# Nanobody design against a Telluria group transcriptional regulator

The target is a transcriptional regulator from the Telluria group, possibly a single domain of it.

Target sequence: MPDARNYFCSIEVALDCISGKWKPAIVYRLKGGALRFTELHRQVPQASRKVLTEQLRQLEADGLVVRIALDDEVPRGVCYDLTAVAQGLLPALRLLHDWGIAHAQRQHLHLRLLDERADNEDAP

Starting nanobody, numbered sequentially along the chain: QVQLVESGGGSVQAGGSLRLSCAASGQTSGIRVLGWFRQAPGKEREGVAALLRRVGLKYYADSVKGRFTVSLDNAKNTVYLQMNSLKPEDTALYYCAAGTVFYPGRLLPEDYDYWGQGTQVTVSA

A model of the two together, with the target as the first chain:
């Protein structure tokens, strides 16, 4: 019963929501609005389609993304977008992102950053 | 804040066409969905069409499918409603609306955060 677990720190509650390997990246890529599954996968290419689907399913079950079926289109497909709850995480993720860049520079880490300048539909 | 200003309303004979415009200004970066609603006298405000901004996905009420088209001009930050084959029952005050969250499978006024003042469309028999 995962939701009945004790937490030692409120930060742990937030981290549990995004603790999957690709969950922070998925949420951050949706900051500008909905994406078709194929485009979301292009922006998280290190994840296989199977792994990405599993991570999205978990985020949907946790109320962080909504799945949008494209029933009126041929071929049929899906889009994903952030819920209002998940949009509340974006400022915290931005701070973690900025800290991570600075820390990587301090540690001389080689970063392969995906395009962070994807057009400009940022959450407030 | 976001400001929405509608234009293009007027009177037309049944079978005619009108094009409504809605110019969006202000802090629009958080807007995910743009929509059109209408309210006829004595009736509740009802959803007409919506456009999911980033992917361009469009939704229509059954009563307007095939007759109305929603579109977005990103350069002008303006959403349009092209209304063809107009009927007297399309007579209503038409509102532009914008939302920060999209809720699939519904076009409900409570899902939208910002509203224009409305523009009147009157279709005579």
């Amino acid at each position: 019963m995962p939701d009945a677990r004790n937490y030692f720190c409120s930060i742990e509650v937030a981290l549990d929501c995004i603790s999957g390997k690709w969950k922070p990246a998925i949420v951050y890529r949706l900051k500008g609005g909905a994406l078709r599954f194929t485009e979301l996968h292009r922006q998280v290419p290190q994840a296989s389609r199977k792994v990405l689907t599993e991570q999205l399913r978990q985020l949907e079950a946790d109320g962080l993304v909504v799945r949008i079926a494209l029933d009126d289109e041929v071929p049929r497909g899906v889009c994903y977008d952030l819920t209002a709850v998940a949009q509340g995480l974006l400022p915290a993720l931005r701070l973690l992102h900025d800290w991570g860049i600075a820390h990587a520079q301090r540690q001389h880490l080689h970063l392969r950053l995906l395009d962070e300048r994807a057009d400009n539909e940022d959450a407030p | 804040q976001v400001q929405l200003v509608e234009s293009g309303g007027g009177s037309v004979q049944a079978g005619g066409s009108l094009r409504l415009s809605c110019a969006a200004s202000g802090q629009t970066s958080g807007i995910r969905v743009l929509g059109w609603f209408r309210q006829a006298p004595g009736k509740e405000r009802e959803g007409v069409a919506a456009l999911l901004r980033r992917v361009g996905l469009k939704y229509y009420a059954d009563s307007v499918k095939g007759r109305f088209t929603v579109s977005l001009d990103n350069a002008k930050n303006t959403v349009y409603l092209q209304m063809n084959s107009l009927k007297p029952e399309d007579t209503a005050l038409y509102y532009c609306a914008a939302g920060t969250v999209f809720y699939p499978g519904r076009l409900l006024p409570e899902d939208y955060d910002y509203w224009g003042q409305g523009t009147q469309v009157t279709v005579s028999a």

All structures and effects on binding described here are computed predictions, not laboratory measurements.

## Candidate 1

With p.Arg53Lys in CDR2 and p.Pro104Thr in CDR3, the modelled interface deteriorates. Neither side chain at binder position 53 touches the target consistently. Pro104 rests against the target's strand residue Val66, whereas threonine only grazes Arg67 and Ile68. Losing that nonpolar contact may explain the decline, so the starting design remains the current lead.

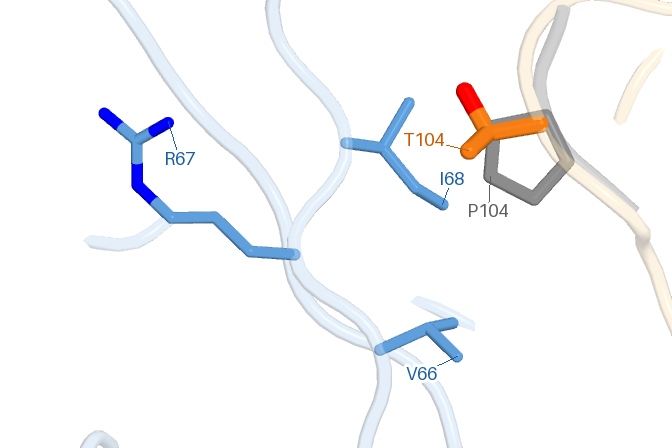
The p.Pro104Thr edit near target Val66, Arg67 and Ile68, with the old side chain gray, the new one orange and target residues blue. Throughout, dashed lines are the polar contacts of just the one model drawn; some don't hold up in repeat predictions, and the text doesn't count them.

## Candidate 2

The pair p.Ser29Val (CDR1) and p.Leu52Phe (CDR2) is strongly disfavored by the calculation, which finds no reliable binding arrangement. In the current lead, Ser29 merely brushes target Asp122, and Leu52 lies against target Ala34. An aromatic ring might crowd that loop, but the two edits cannot be separated.

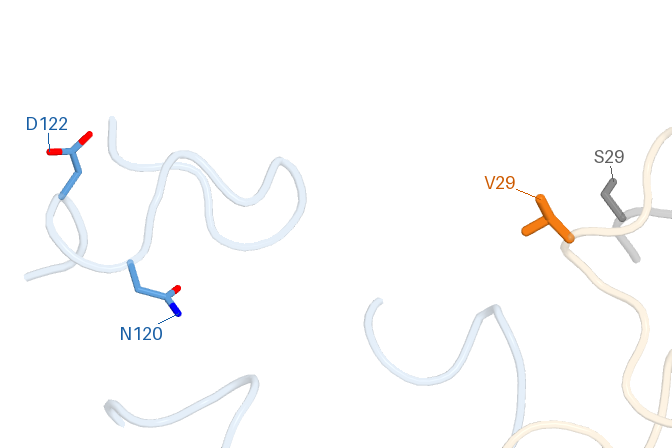
The p.Ser29Val edit with target Asn120 and Asp122.

## Candidate 3

Combining p.Arg53Thr with p.Phe102Lys is predicted to diminish binding sharply, leaving the nanobody's placement uncertain. Arg53 has no stable contact to lose, but Phe102 in CDR3 covers target Ile68. A charged lysine may be a poor partner for that hydrophobic side chain.

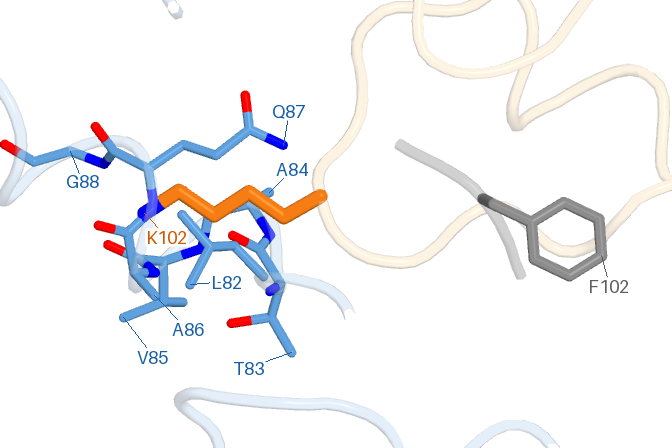
The p.Phe102Lys edit, overlaid on the earlier pose, with target residues Leu82 through Gly88.

## Candidate 4

After p.Arg32Tyr and p.Phe102Tyr, the modelled interface deteriorates severely and no dependable complex emerges. In the current lead, CDR1's Arg32 forms a salt bridge with target Asp81 and hydrogen bonds to Gln87 and the Leu30 backbone. Tyrosine cannot supply that charge, while the other edit adds a hydroxyl to the ring beside target Ile68. Either could contribute.

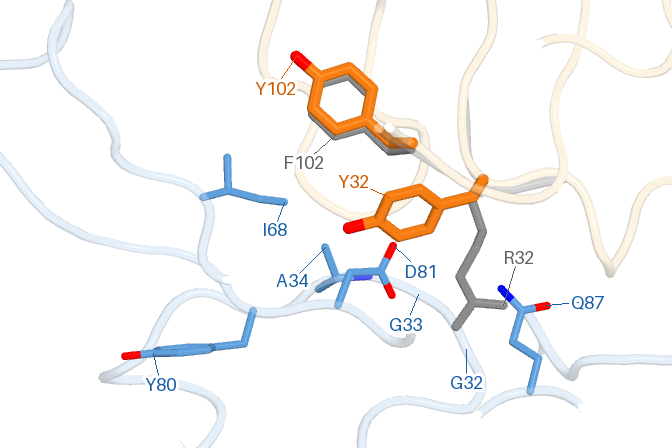
The p.Arg32Tyr and p.Phe102Tyr edits, overlaid on the earlier pose, with target Ile68, Asp81 and Gln87.

## Candidate 5

The set p.Arg32Glu, p.Leu52Trp, p.Val55Phe and p.Val101Phe is heavily disfavored by the calculation, with no convincing placement. Glutamate puts a negative charge where arginine pairs with target Asp81. The other edits enlarge side chains that sit against target Ala34, Leu35 and Ala84. Repulsion and crowding are both plausible.

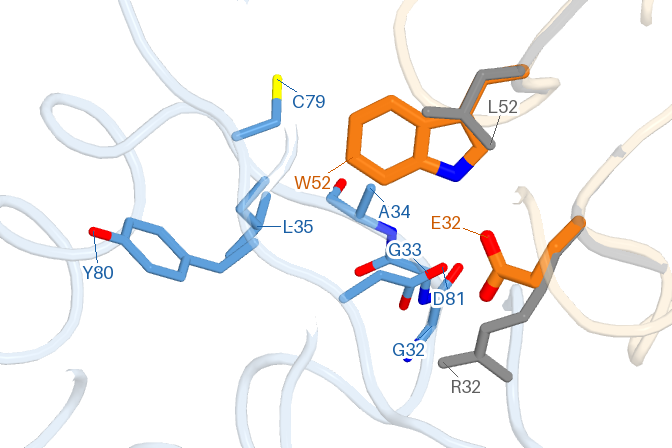
The p.Arg32Glu and p.Leu52Trp edits, overlaid on the earlier pose, with target Ala34, Leu35 and Asp81.

## Candidate 6

With p.Arg32His and p.Leu57Ile, the modelled interface improves. His32 gives up the salt bridge but hydrogen bonds to target Asp81 and Gln87 and to the backbone of Lys31 and Gly33, so a charge pair seems optional here. In CDR2, Ile57 retains leucine's contact with target Leu70. Binder Val101 gains target Thr83, while binder Leu52 loosens from Ala34. Both edits enter the current lead.

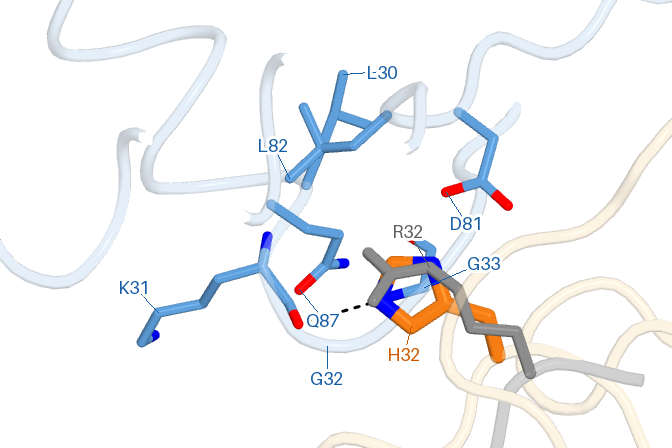
The p.Arg32His edit with target Lys31, Gly33, Asp81 and Gln87.

## Candidate 7

On its own, p.Lys58Leu in CDR2 is predicted to diminish binding greatly, and the model no longer settles on a trustworthy complex. Lys58 has no persistent target contact in the current lead, so the contacts do not explain this result.

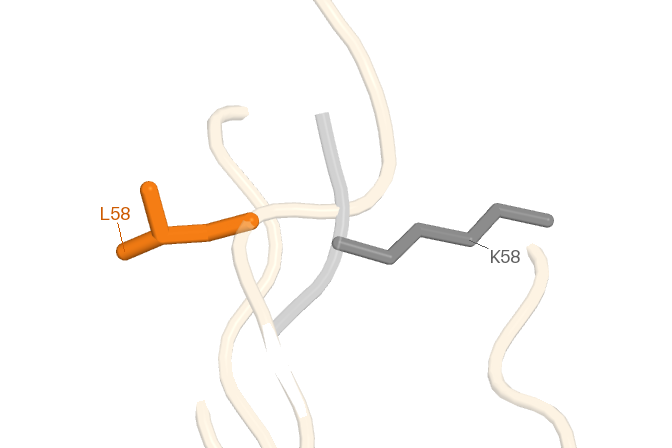
The p.Lys58Leu edit, overlaid on the earlier pose, with no target residue near enough to draw.

## Candidate 8

Together, p.Leu52Ala and p.Phe102Glu are strongly disfavored by the calculation, which cannot place the binder reliably. Leu52 only skims target Ala34, Ile68 and Cys79. Glutamate at 102 replaces the ring covering target Ile68 with a negative charge, and nearby Asp81 on the target may repel it.

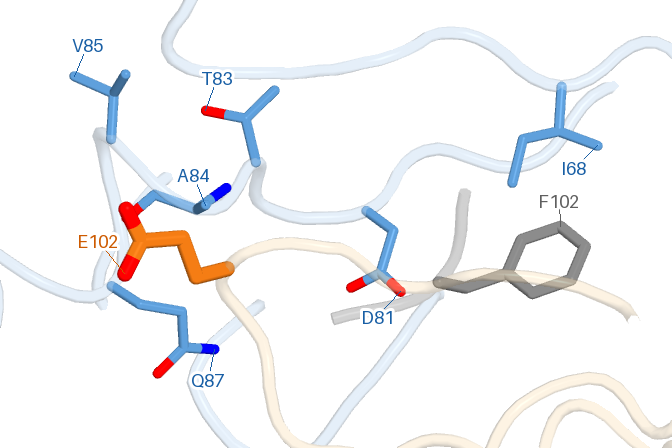
The p.Phe102Glu edit, overlaid on the earlier pose, with target Ile68 and Asp81.

## Candidate 9

The CDR3 edits p.Thr100Tyr and p.Phe102Asn make the modelled interface deteriorate drastically, leaving its geometry unresolved. Thr100 hydrogen bonds to target Gln87 through its own backbone, which a bulky tyrosine could displace. Asparagine, meanwhile, offers target Ile68 little nonpolar surface.

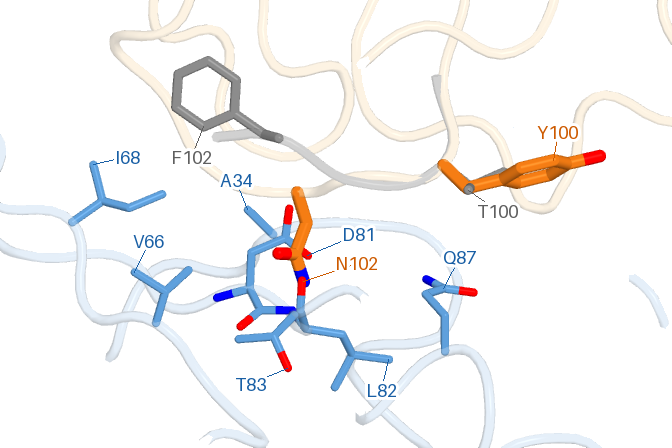
The p.Thr100Tyr and p.Phe102Asn edits, overlaid on the earlier pose, with target Ile68, Asp81 and Gln87.

## Candidate 10

Introducing p.Arg54Val, p.Ile57Met, p.Phe102Tyr and p.Pro104Tyr is predicted to diminish binding steeply, with no credible arrangement found. In the current lead, CDR2's Arg54 lies along target Gly32, Gly33 and Leu35 and hydrogen bonds to the Arg29 and Gly33 backbone. Valine may be too short to cover that surface. The other edits alter residues touching target Leu70, Ile68 and Val66, so the cause stays open.

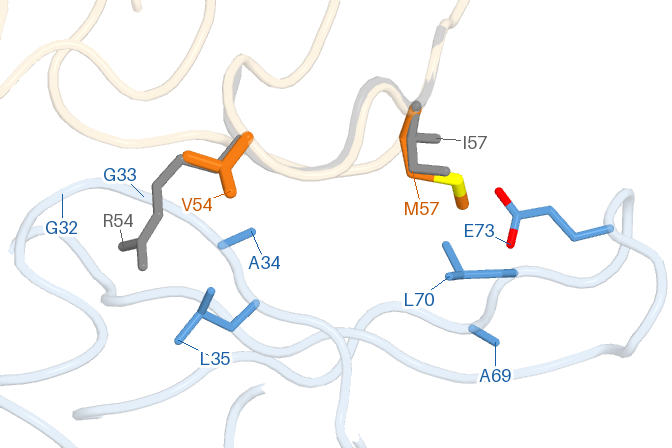
The p.Arg54Val and p.Ile57Met edits, overlaid on the earlier pose, with target Gly32, Gly33, Leu35 and Leu70.

## Candidate 11

The single edit p.Ile57Pro is predicted to boost binding. Proline loses isoleucine's contact with target Leu70, but binder Val55 and Lys58 now reach that residue. Binder His32 also gains target Leu82, while Pro104 slips off Ile68. Because proline restricts the backbone, it may help by shaping CDR2 and positioning its neighbors. Pro57 joins the current lead.

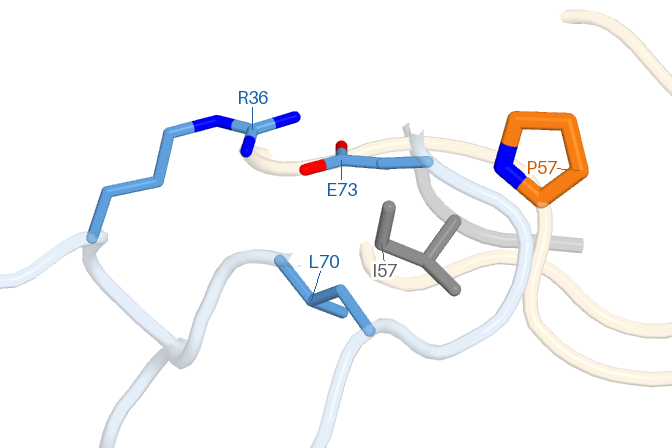
The p.Ile57Pro edit with target Arg36, Leu70 and Glu73.

## Candidate 12

With p.Gly30Arg, p.Arg54Asn, p.Val55Phe and p.Thr100Ser, the modelled interface deteriorates badly and the binder's position becomes uncertain. Binder Gly30 and Thr100 have a glancing contact with target Lys31 and a backbone hydrogen bond to Gln87, respectively. Val55 nestles among target Ala34, Leu70 and Cys79, where phenylalanine may not fit. Asparagine also shortens position 54's reach along the target's glycine loop.

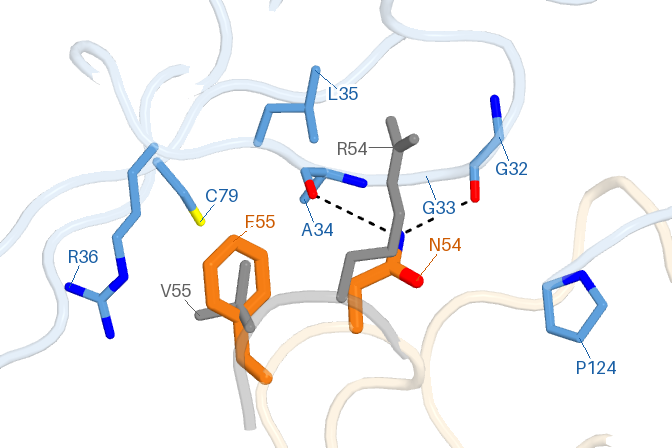
The p.Val55Phe and p.Arg54Asn edits with target residues Gly32 through Arg36 and Cys79.

## Candidate 13

The combination p.His32Arg, p.Lys58Leu, p.Phe102Thr and p.Tyr112Phe is favored by the calculation. Arg32 restores the salt bridge to target Asp81 and hydrogen bonds to the Leu30 and Lys31 backbone. Thr102 keeps the contact with target Ile68 and adds a hydrogen bond to Asp81, which suits a side chain bearing both a methyl and a hydroxyl. Neither residue at CDR3 position 112 engages the target steadily.

Leu58 only grazes the target, giving up lysine's packing against Ile68 and Leu70 and its hydrogen bond to the Ala69 backbone. Elsewhere, binder Lys65 gains a salt bridge with target Asp72, and Pro104 regains Ile68. All four edits pass into the current lead, and none can be credited alone. Leu58 is disfavored in candidate 7, so its effect appears to depend on context.

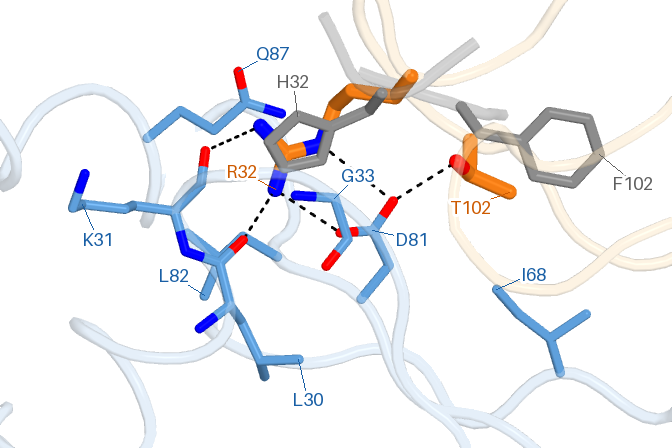
The p.His32Arg and p.Phe102Thr edits with target Leu30, Lys31, Ile68 and Asp81.

## Candidate 14

Making p.Arg54Asn, p.Leu58Phe, p.Thr102Ile and p.Pro104Asp is predicted to diminish binding. Asn54 keeps a hydrogen bond to the target's Gly32 backbone but loses arginine's packing along the loop. Phe58 stays as marginal as leucine. Ile102 still touches target Ile68 and Asp81 but cannot offer the hydroxyl, and Asp104 makes only faint contact with Val66 and Ile68. Any of these losses could matter.

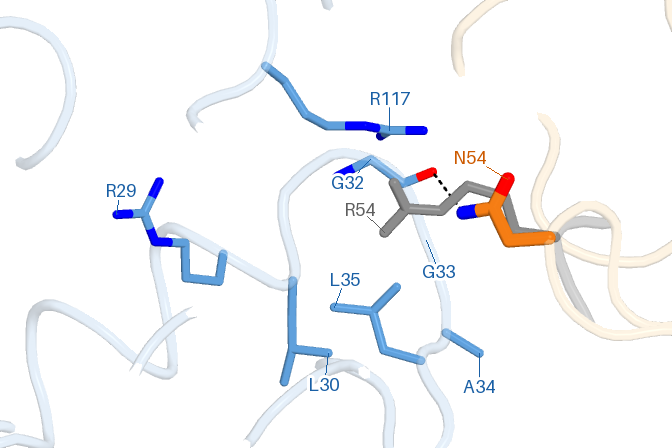
The p.Arg54Asn edit with target Arg29, Gly32, Gly33 and Leu35.

## Candidate 15

With p.Arg54Leu, the modelled interface is essentially unchanged in quality. Leucine loses the hydrogen bonds to the backbone of target Arg29, Gly32 and Gly33, yet still lies against Gly32, Gly33 and Leu35. Covering this loop may therefore matter more than bonding to it. The current lead keeps Arg54.

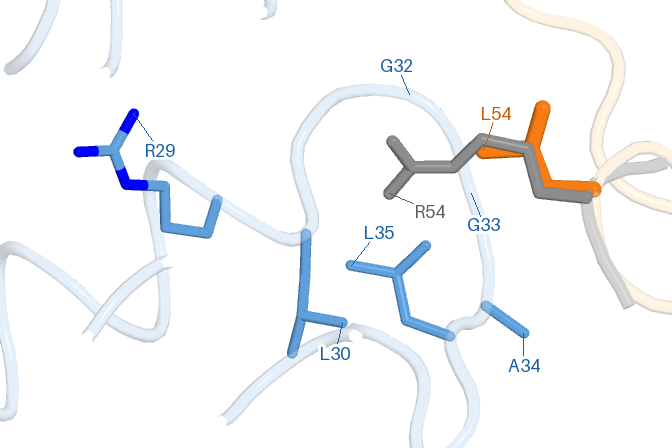
The p.Arg54Leu edit with target Arg29, Gly32, Gly33 and Leu35.

## What this target wants from a binder

Candidate 13 is the best design overall, with a confidently modelled interface that the calculation strongly favors over the start. Its net edits are p.Leu57Pro, p.Lys58Leu, p.Phe102Thr and p.Tyr112Phe.

Final sequence: QVQLVESGGGSVQAGGSLRLSCAASGQTSGIRVLGWFRQAPGKEREGVAALLRRVGPLYYADSVKGRFTVSLDNAKNTVYLQMNSLKPEDTALYYCAAGTVTYPGRLLPEDFDYWGQGTQVTVSA

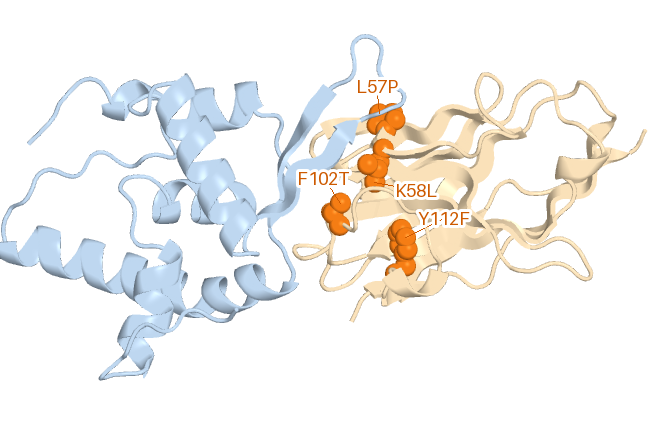
The whole final complex, with the target pale blue, the binder pale orange and side chains that differ from the start as orange spheres.

The predictions favor a hydrogen bond donor, arginine or histidine, at binder position 32, reaching target Asp81 and the backbone around Lys31. At 54, arginine or leucine covers the target's Gly32 to Leu35 loop. Compact Val55 fits against target Ala34 and Cys79, and proline is favored over isoleucine at 57.

In CDR3, the favored design uses Thr100's backbone to bond to target Gln87 and Val101 to meet Ala84. Thr102 serves both target Ile68 and Asp81, while Pro104 covers the hydrophobic pair Val66 and Ile68. The binder's framework residues Tyr60 and Lys65 engage target Asp72.

The predictions argue against acidic side chains near target Asp81, aromatics at binder positions 52 and 55, short side chains at 54, and replacing Pro104. These warnings all come from combined edits, so each remains an inference.